# Design review of a minibinder against a Reinekea chromosome segregation ATPase

The only tyrosine in the target sequence stands at one edge of the binding site, a surface formed by two helices and the loop between them. The target is a chromosome segregation ATPase from Reinekea, possibly a single domain of it, and the binder is a helical miniprotein of 94 residues. Every structure and binding outcome described here was computed, and none came from a measurement.

Target sequence: MPKQELKSLFQRLRDHLPEGEASAQQKMLMDHIQYHIHAVDEPDPVDQSLRQSVQTLIEDLESDHPKSAAVAKNILETLAAIGI

Starting binder: SSRRARRMREKLIRAVKERLRGFPVVARIAVRFLELPIEIPAEFYEWLYRMLLRDPEKFAILMEGFYEYYAAKRGRGKEARKLKRLARKERAAQ

This is the structural model for those sequences.
Amino acid sequence: MPKQELKSLFQRLRDHLPEGEASAQQKMLMDHIQYHIHAVDEPDPVDQSLRQSVQTLIEDLESDHPKSAAVAKNILETLAAIGI
Amino acid sequence: SSRRARRMREKLIRAVKERLRGFPVVARIAVRFLELPIEIPAEFYEWLYRMLLRDPEKFAILMEGFYEYYAAKRGRGKEARKLKRLARKERAAQ
Repeated sequence: MPKQELKSLFQRLRDHLPEGEASAQQKMLMDHIQYHIHAVDEPDPVDQSLRQSVQTLIEDLESDHPKSAAVAKNILETLAAIGI
Repeated sequence: SSRRARRMREKLIRAVKERLRGFPVVARIAVRFLELPIEIPAEFYEWLYRMLLRDPEKFAILMEGFYEYYAAKRGRGKEARKLKRLARKERAAQ
């Protein structure tokens, strides 16, 4: 189920980027991503905001949190595989 | 500090109104998000301000998502999704 896979990847992202280490924009992006992941199976259509938030988070993490950026890239790849 | 955050928020709201003048629905969503009674540090407003200047479409997409998230927490998710659809139509009409 793509929703469960996304939830698992997001939990791994949380594990690699504890809230105490995340910047304000990273926290906001993480909260936004979490909200939309839980809505993926709902009747409304694919959300460009989810994909954009994940891409923005990758860009922001890349220099200081490369392992976290790699997990976020897996999320992006999973979204692409299901057409998001 | 909260004073610096308020100054940056006001600066950002003015910039949204000026730079998104041709996109009133997008601007309305962004202003509604920025006026929410949530505590946001000055650095976050500065980050958003730079984004608005460098990539206003990315800014718009993020504002639509952020506003929907907070509106949904207040039971106004359907209203926020309706505004988001209108904003996307507005941007596509370019």

In the starting model, the binder's fourth helix ran across the site. Its K58, I61 and L62 met the target helix spanning Q48 to E59, its F66 rested on target M28, L29 and H32, and its E68, Y69 and A72 gathered around the tyrosine, Y35. Binder F44 and W47 reached in from the third helix, while K84 and R88 on the fifth paired with target D47. This design was the first lead, and each variant was made from the current lead and compared with it.

Variant 1. L62I was predicted to bind far more weakly. The leucine, on the fourth helix, had packed against target Q52, S53 and T56, and with isoleucine the binder could not be placed reliably. Isoleucine is the same size but branches next to the backbone, so shape probably mattered here as well as hydrophobicity.

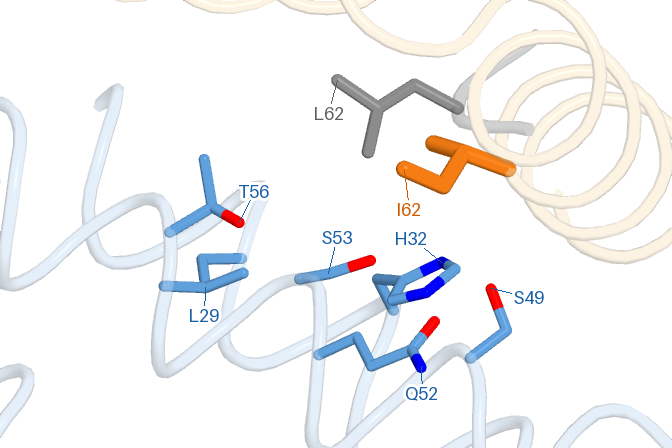
L62I is shown near target Q52, S53 and T56, with the old side chain gray, the new one orange and target residues blue. Throughout, dashed lines are the polar contacts of just the one model drawn; some don't hold up in repeat predictions, and the text doesn't count them.

Variant 2. K58R was predicted to diminish binding sharply. The lysine had lain against target Q52 and formed a salt bridge with E59, whereas the arginine version gave no dependable model of the complex. The charge was preserved, which suggests that the broader guanidinium group fitted poorly.

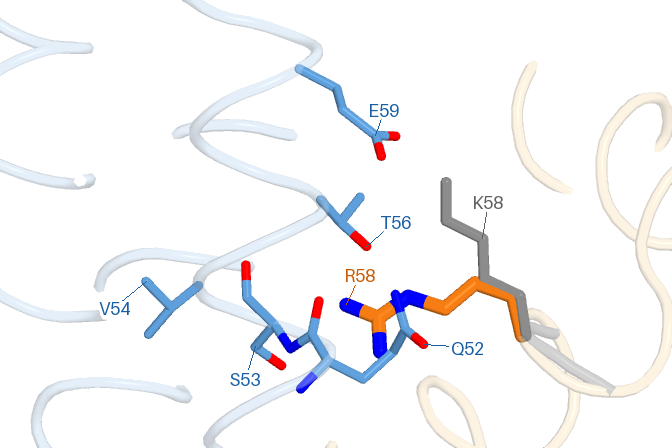
K58R is overlaid on the earlier pose beside target Q52, T56 and E59.

Variant 3. With A42Y, on the third helix, the design was predicted to bind much more weakly. The alanine had made no lasting contact with the target, and the variant's placement was uncertain. The contacts did not explain the loss, although a bulky ring may have disturbed the binder's own packing.

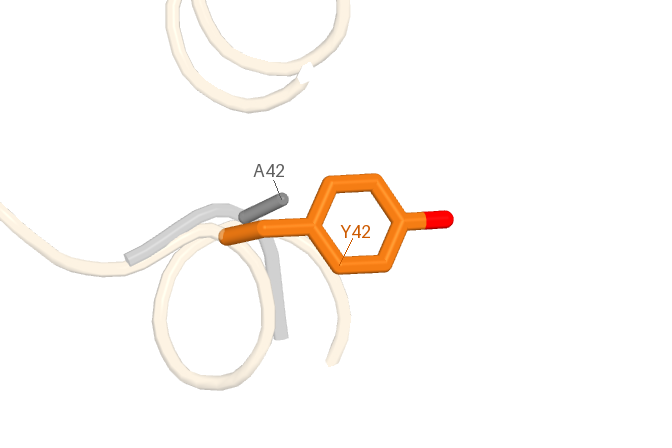
A42Y is overlaid on the earlier pose, with no target residue near enough to draw.

Variant 4. R88K was predicted to boost binding greatly, and this variant became the current lead. The arginine had formed a salt bridge with target D47 and a hydrogen bond to S49; the lysine bonded instead to the backbone of target V46. Binder K84 gained a hydrogen bond to S49, while binder I61 lost its backbone bond to that serine. Removing the arginine may have let K84 settle into a better position.

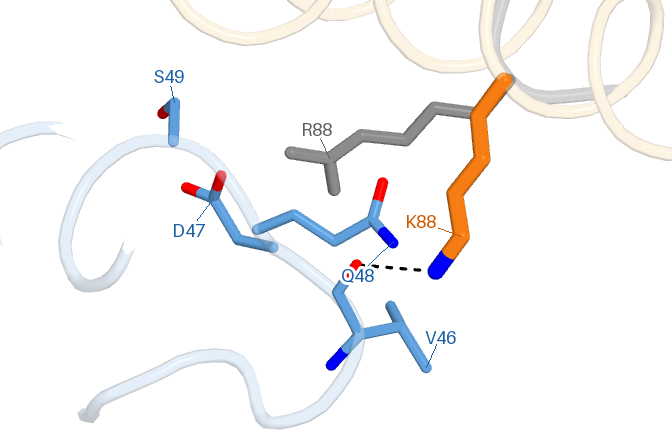
R88K is shown with target V46, D47, Q48 and S49.

Variant 5. L62A, made with K88 now in place, was predicted to diminish binding severely. No trustworthy complex emerged once the leucine lying against target Q52, S53 and T56 was cut back to a methyl group. Together with L62I, this suggested that the patch needed both the reach and the shape of leucine.

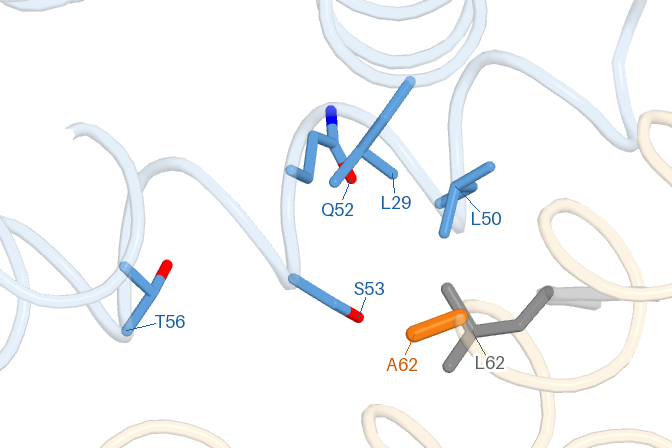
L62A is shown facing target L29, Q52, S53 and T56.

Variant 6. The K84R variant was predicted to bind far more weakly. In the current lead, this lysine combined a salt bridge to target D47 with a hydrogen bond to S49. Arginine can make both kinds of bond, yet it left the binding mode unresolved, perhaps because its flat, wide tip needs a different geometry.

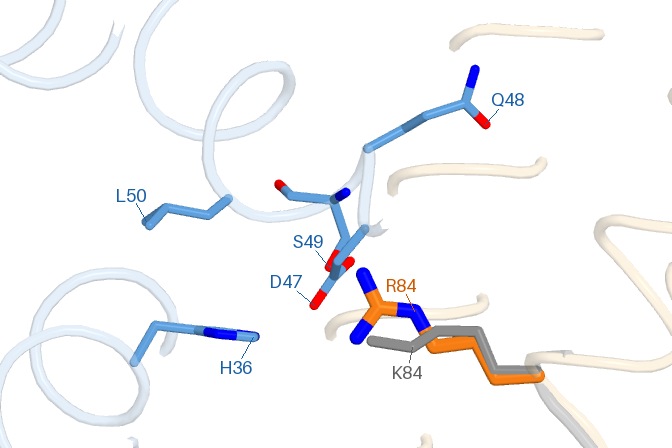
K84R is laid onto the earlier pose near target H36, D47 and S49.

Variant 7. K84H was also predicted to diminish binding greatly. The histidine kept the hydrogen bond to target S49 and leaned on V46, but the salt bridge to D47 disappeared. The binder shifted, and its K88 lost the bond to the V46 backbone. Being shorter and mostly uncharged, histidine was probably a poor partner for the aspartate.

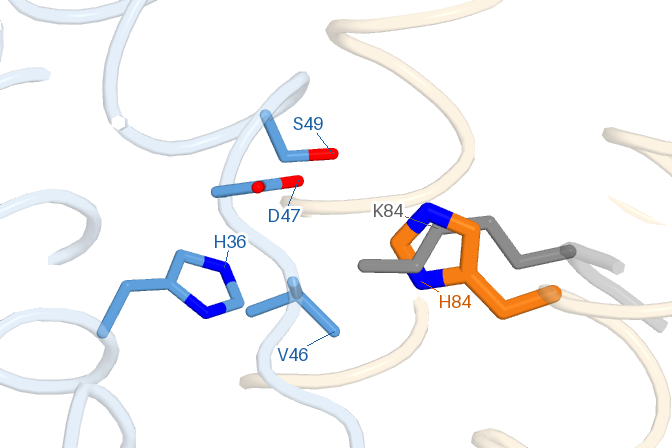
K84H is shown among target H36, V46, D47 and S49.

Variant 8. E68I, on the fourth helix, was predicted to bind much more weakly. The glutamate had packed against target Y35 and hydrogen-bonded to it, while lying close to the like charge of D47. Isoleucine removed that charge, but the model gave no credible docking. The polar contact with the tyrosine may have been worth more than any relief from repulsion.

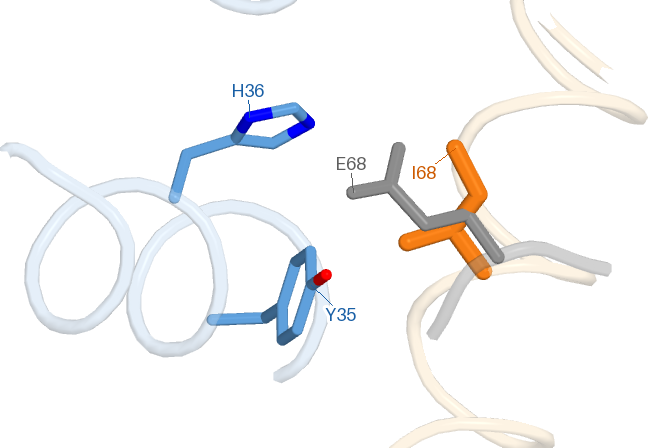
E68I is shown next to target Y35 and H36.

Variant 9. K58N was predicted to diminish binding by a wide margin. The lysine had stretched along target Q52 and T56 to pair with E59, and the asparagine variant had no well-defined position on the target. A short, neutral amide cannot form that salt bridge. Since arginine had also fared badly, the position appeared to favor a slender chain as well as a positive charge.

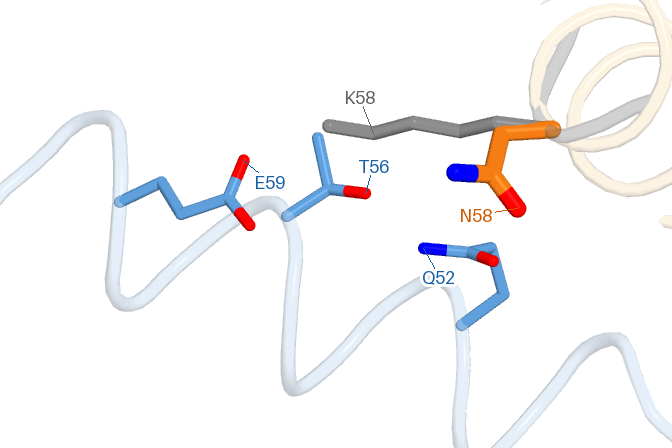
K58N is superimposed on the earlier pose with target Q52, T56 and E59.

Variant 10. A27L was predicted to bind more tightly, and the change joined R88K in the current lead. Neither alanine nor leucine at this second-helix position touched the target consistently, so direct contacts did not account for the gain. The larger side chain may have improved packing within the binder.

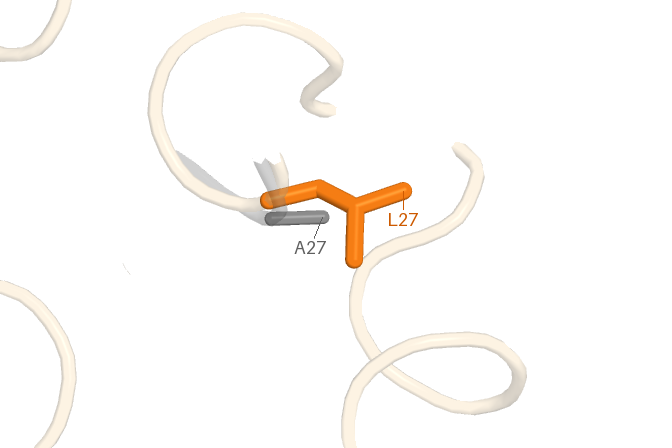
A27L is shown with no target residue within drawing range.

Variant 11. With I61N, the binder was predicted to bind far more weakly. The isoleucine, on the fourth helix, had rested against target Q48, S49 and Q52, and its replacement yielded no reliable arrangement of the two chains. Those target residues are polar, but their side chains also expose carbon atoms, which probably suited a nonpolar partner better than an amide.

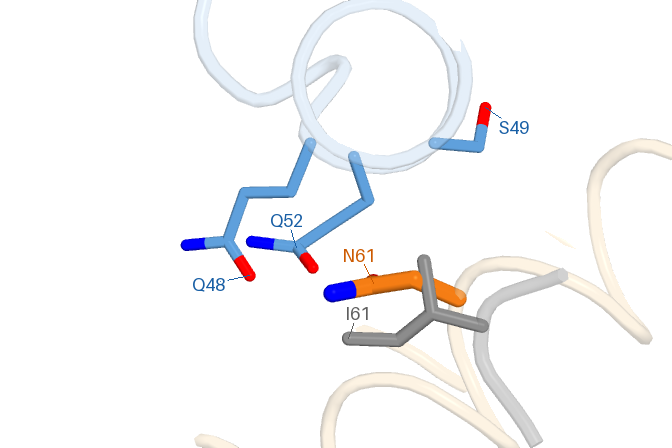
I61N is shown against target Q48, S49 and Q52.

Variant 12. E68W was predicted to diminish binding sharply. A large ring replaced the glutamate that had touched and hydrogen-bonded to target Y35, and the modelled complex was too uncertain to interpret. Both aliphatic and aromatic replacements had now lost ground, consistent with a preference for a flexible hydrogen-bond acceptor.

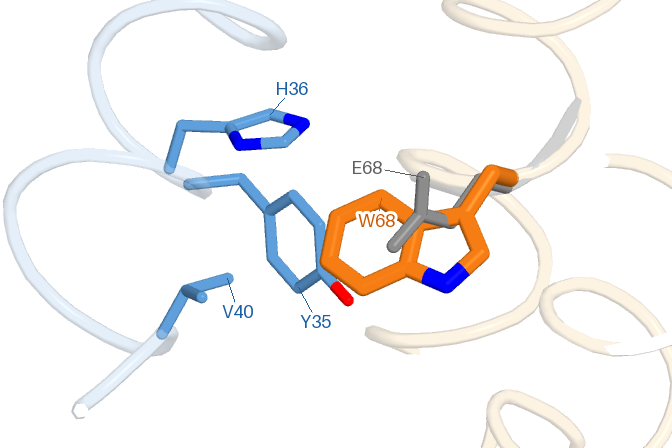
E68W is overlaid on the earlier pose near target Y35, H36 and V40.

Variant 13. R91Q, near the end of the fifth helix, was predicted to bind much more weakly. In the current lead the arginine hydrogen-bonded to target Q48, whereas the glutamine made no persistent contact. Binder K84 also lost its bond to target S49, so the long arginine may have helped hold this helix against the target.

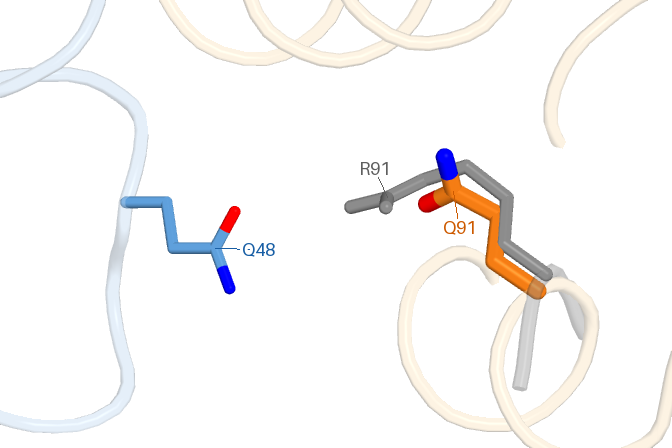
R91Q is shown with target Q48.

Variant 14. K88G was predicted to leave binding essentially unchanged, and the current lead kept its lysine. Glycine gave up the hydrogen bond to the backbone of target V46 and made no stable contact in its place. That bond therefore seemed dispensable, and the earlier gain from R88K probably owed more to removing arginine than to adding lysine.

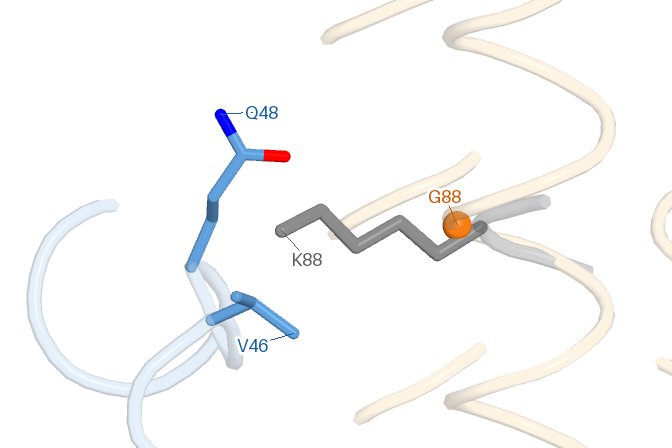
K88G is shown beside target V46 and Q48.

Variant 15. G65A was predicted to diminish binding severely. The glycine, in the middle of the fourth helix, had only grazed target H32 and S49, and with alanine no convincing complex was found. Alanine usually stabilizes a helix, so the likelier problem was a lack of room for its methyl group where the chains came close.

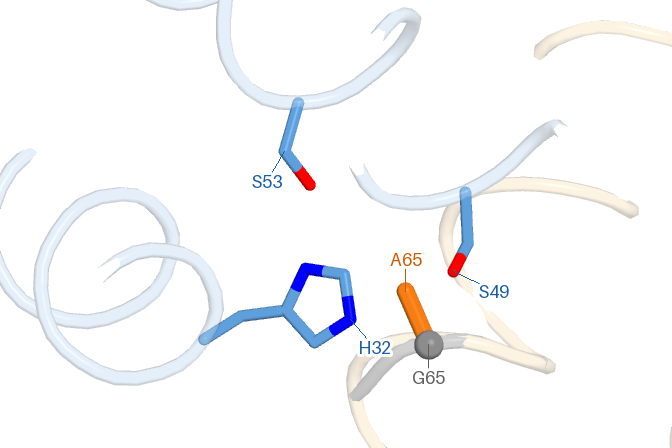
G65A is laid onto the earlier pose near target H32, S49 and S53.

Variant 16. The M51L variant was predicted to bind far more weakly. This third-helix methionine had merely brushed target T56, yet leucine left the binder's position in doubt. So light a contact did not explain the loss; the flexible methionine may have filled a space that a branched chain could not.

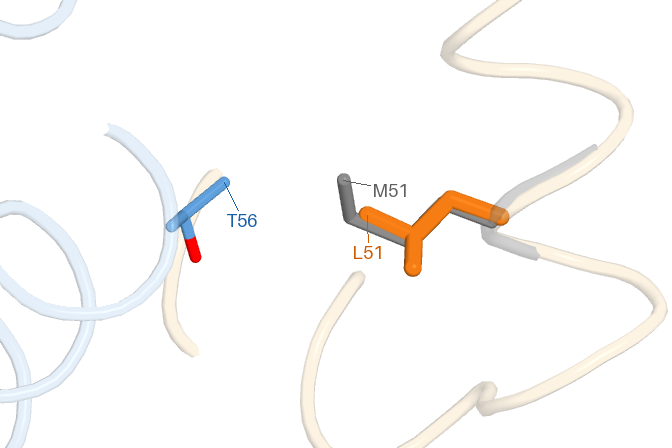
M51L is superimposed on the earlier pose beside target T56.

Variant 17. Y69W was predicted to diminish binding greatly. The binder's tyrosine, on the fourth helix, had lain against target D31 and Y35, and the tryptophan version could not be docked with any certainty. An aromatic ring alone was apparently not enough, and the wider indole may have crowded this edge of the site.

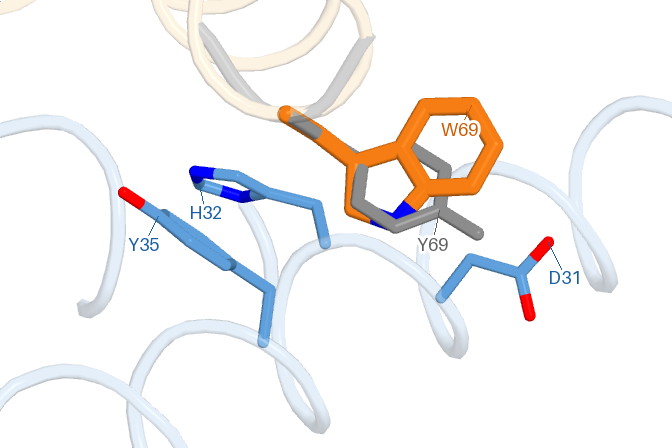
Y69W is overlaid on the earlier pose with target D31, H32 and Y35.

Variant 18. With W47Y, the design was predicted to bind much more weakly. The tryptophan had bridged both target helices, touching Q25 and L29 on one and T56 on the other. The tyrosine variant produced no clear binding mode, possibly because a single ring could not cover the same span.

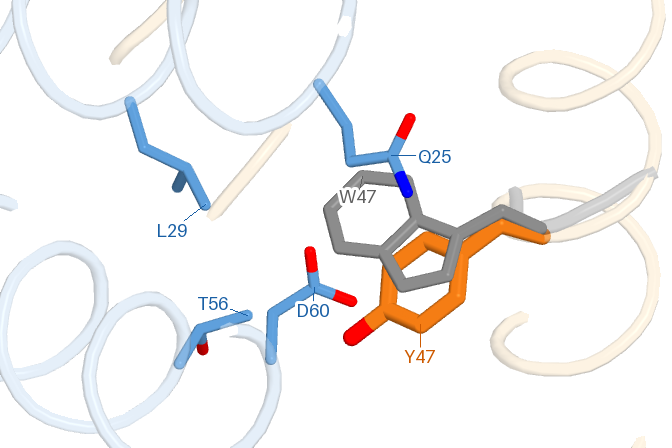
W47Y is laid onto the earlier pose among target Q25, L29, T56 and D60.

Variant 19. A72T was predicted to diminish binding sharply. The alanine had packed against target Y35, and the threonine kept that contact and added a hydrogen bond to it. These contacts offered no reason for the loss. Threonine is less favorable in a helix than alanine, which may have outweighed the new bond.

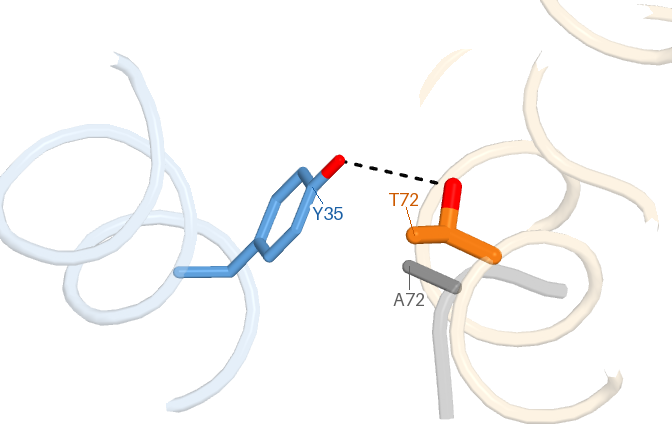
A72T is shown next to target Y35.

The best design overall carried A27L+R88K. It was predicted to bind far more tightly than the starting binder, and its interface was modelled with confidence.

Final binder: SSRRARRMREKLIRAVKERLRGFPVVLRIAVRFLELPIEIPAEFYEWLYRMLLRDPEKFAILMEGFYEYYAAKRGRGKEARKLKRLAKKERAAQ

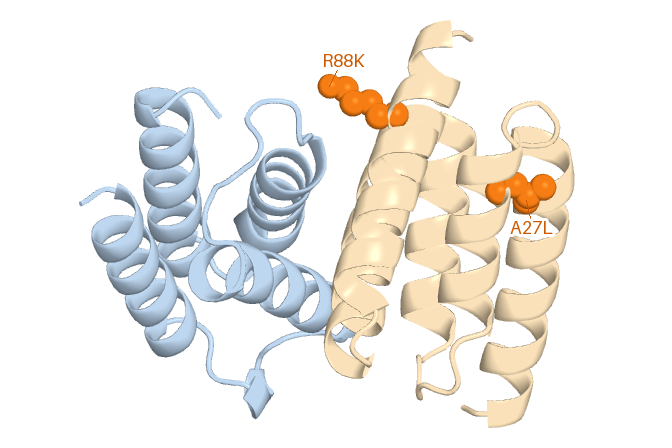
The whole final complex is shown with the target pale blue, the binder pale orange and the side chains changed by A27L+R88K as orange spheres.

The predictions favored a closely fitted nonpolar center. Binder W47 spanned the two target helices, I61 and L62 covered the stretch from target Q48 to T56, and G65 allowed a close approach to target H32 and S49. Binder F33, F44, F66 and Y70 surrounded target M28, although none of them was varied. At target Y35, the preferred binder residues were glutamate at 68, tyrosine at 69 and a small alanine at 72, with binder R81 supplying a further hydrogen bond in the final model.

At the rim, the models favored lysines at binder positions 58 and 84 to meet target E59 and D47, and arginine at 91 to reach target Q48. Binder position 88 accepted lysine or glycine, and lysine did far better there than arginine. Leucine at 27 and methionine at 51 were preferred despite making little or no contact with the target. The predictions argued against arginine at binder positions 58, 84 and 88, added bulk at 42, 65, 69 and 72, a smaller ring at 47, an amide at 61, a shorter or differently branched chain at 62, and hydrophobic replacements at 68. Even changes that looked conservative often carried a large predicted cost on this surface.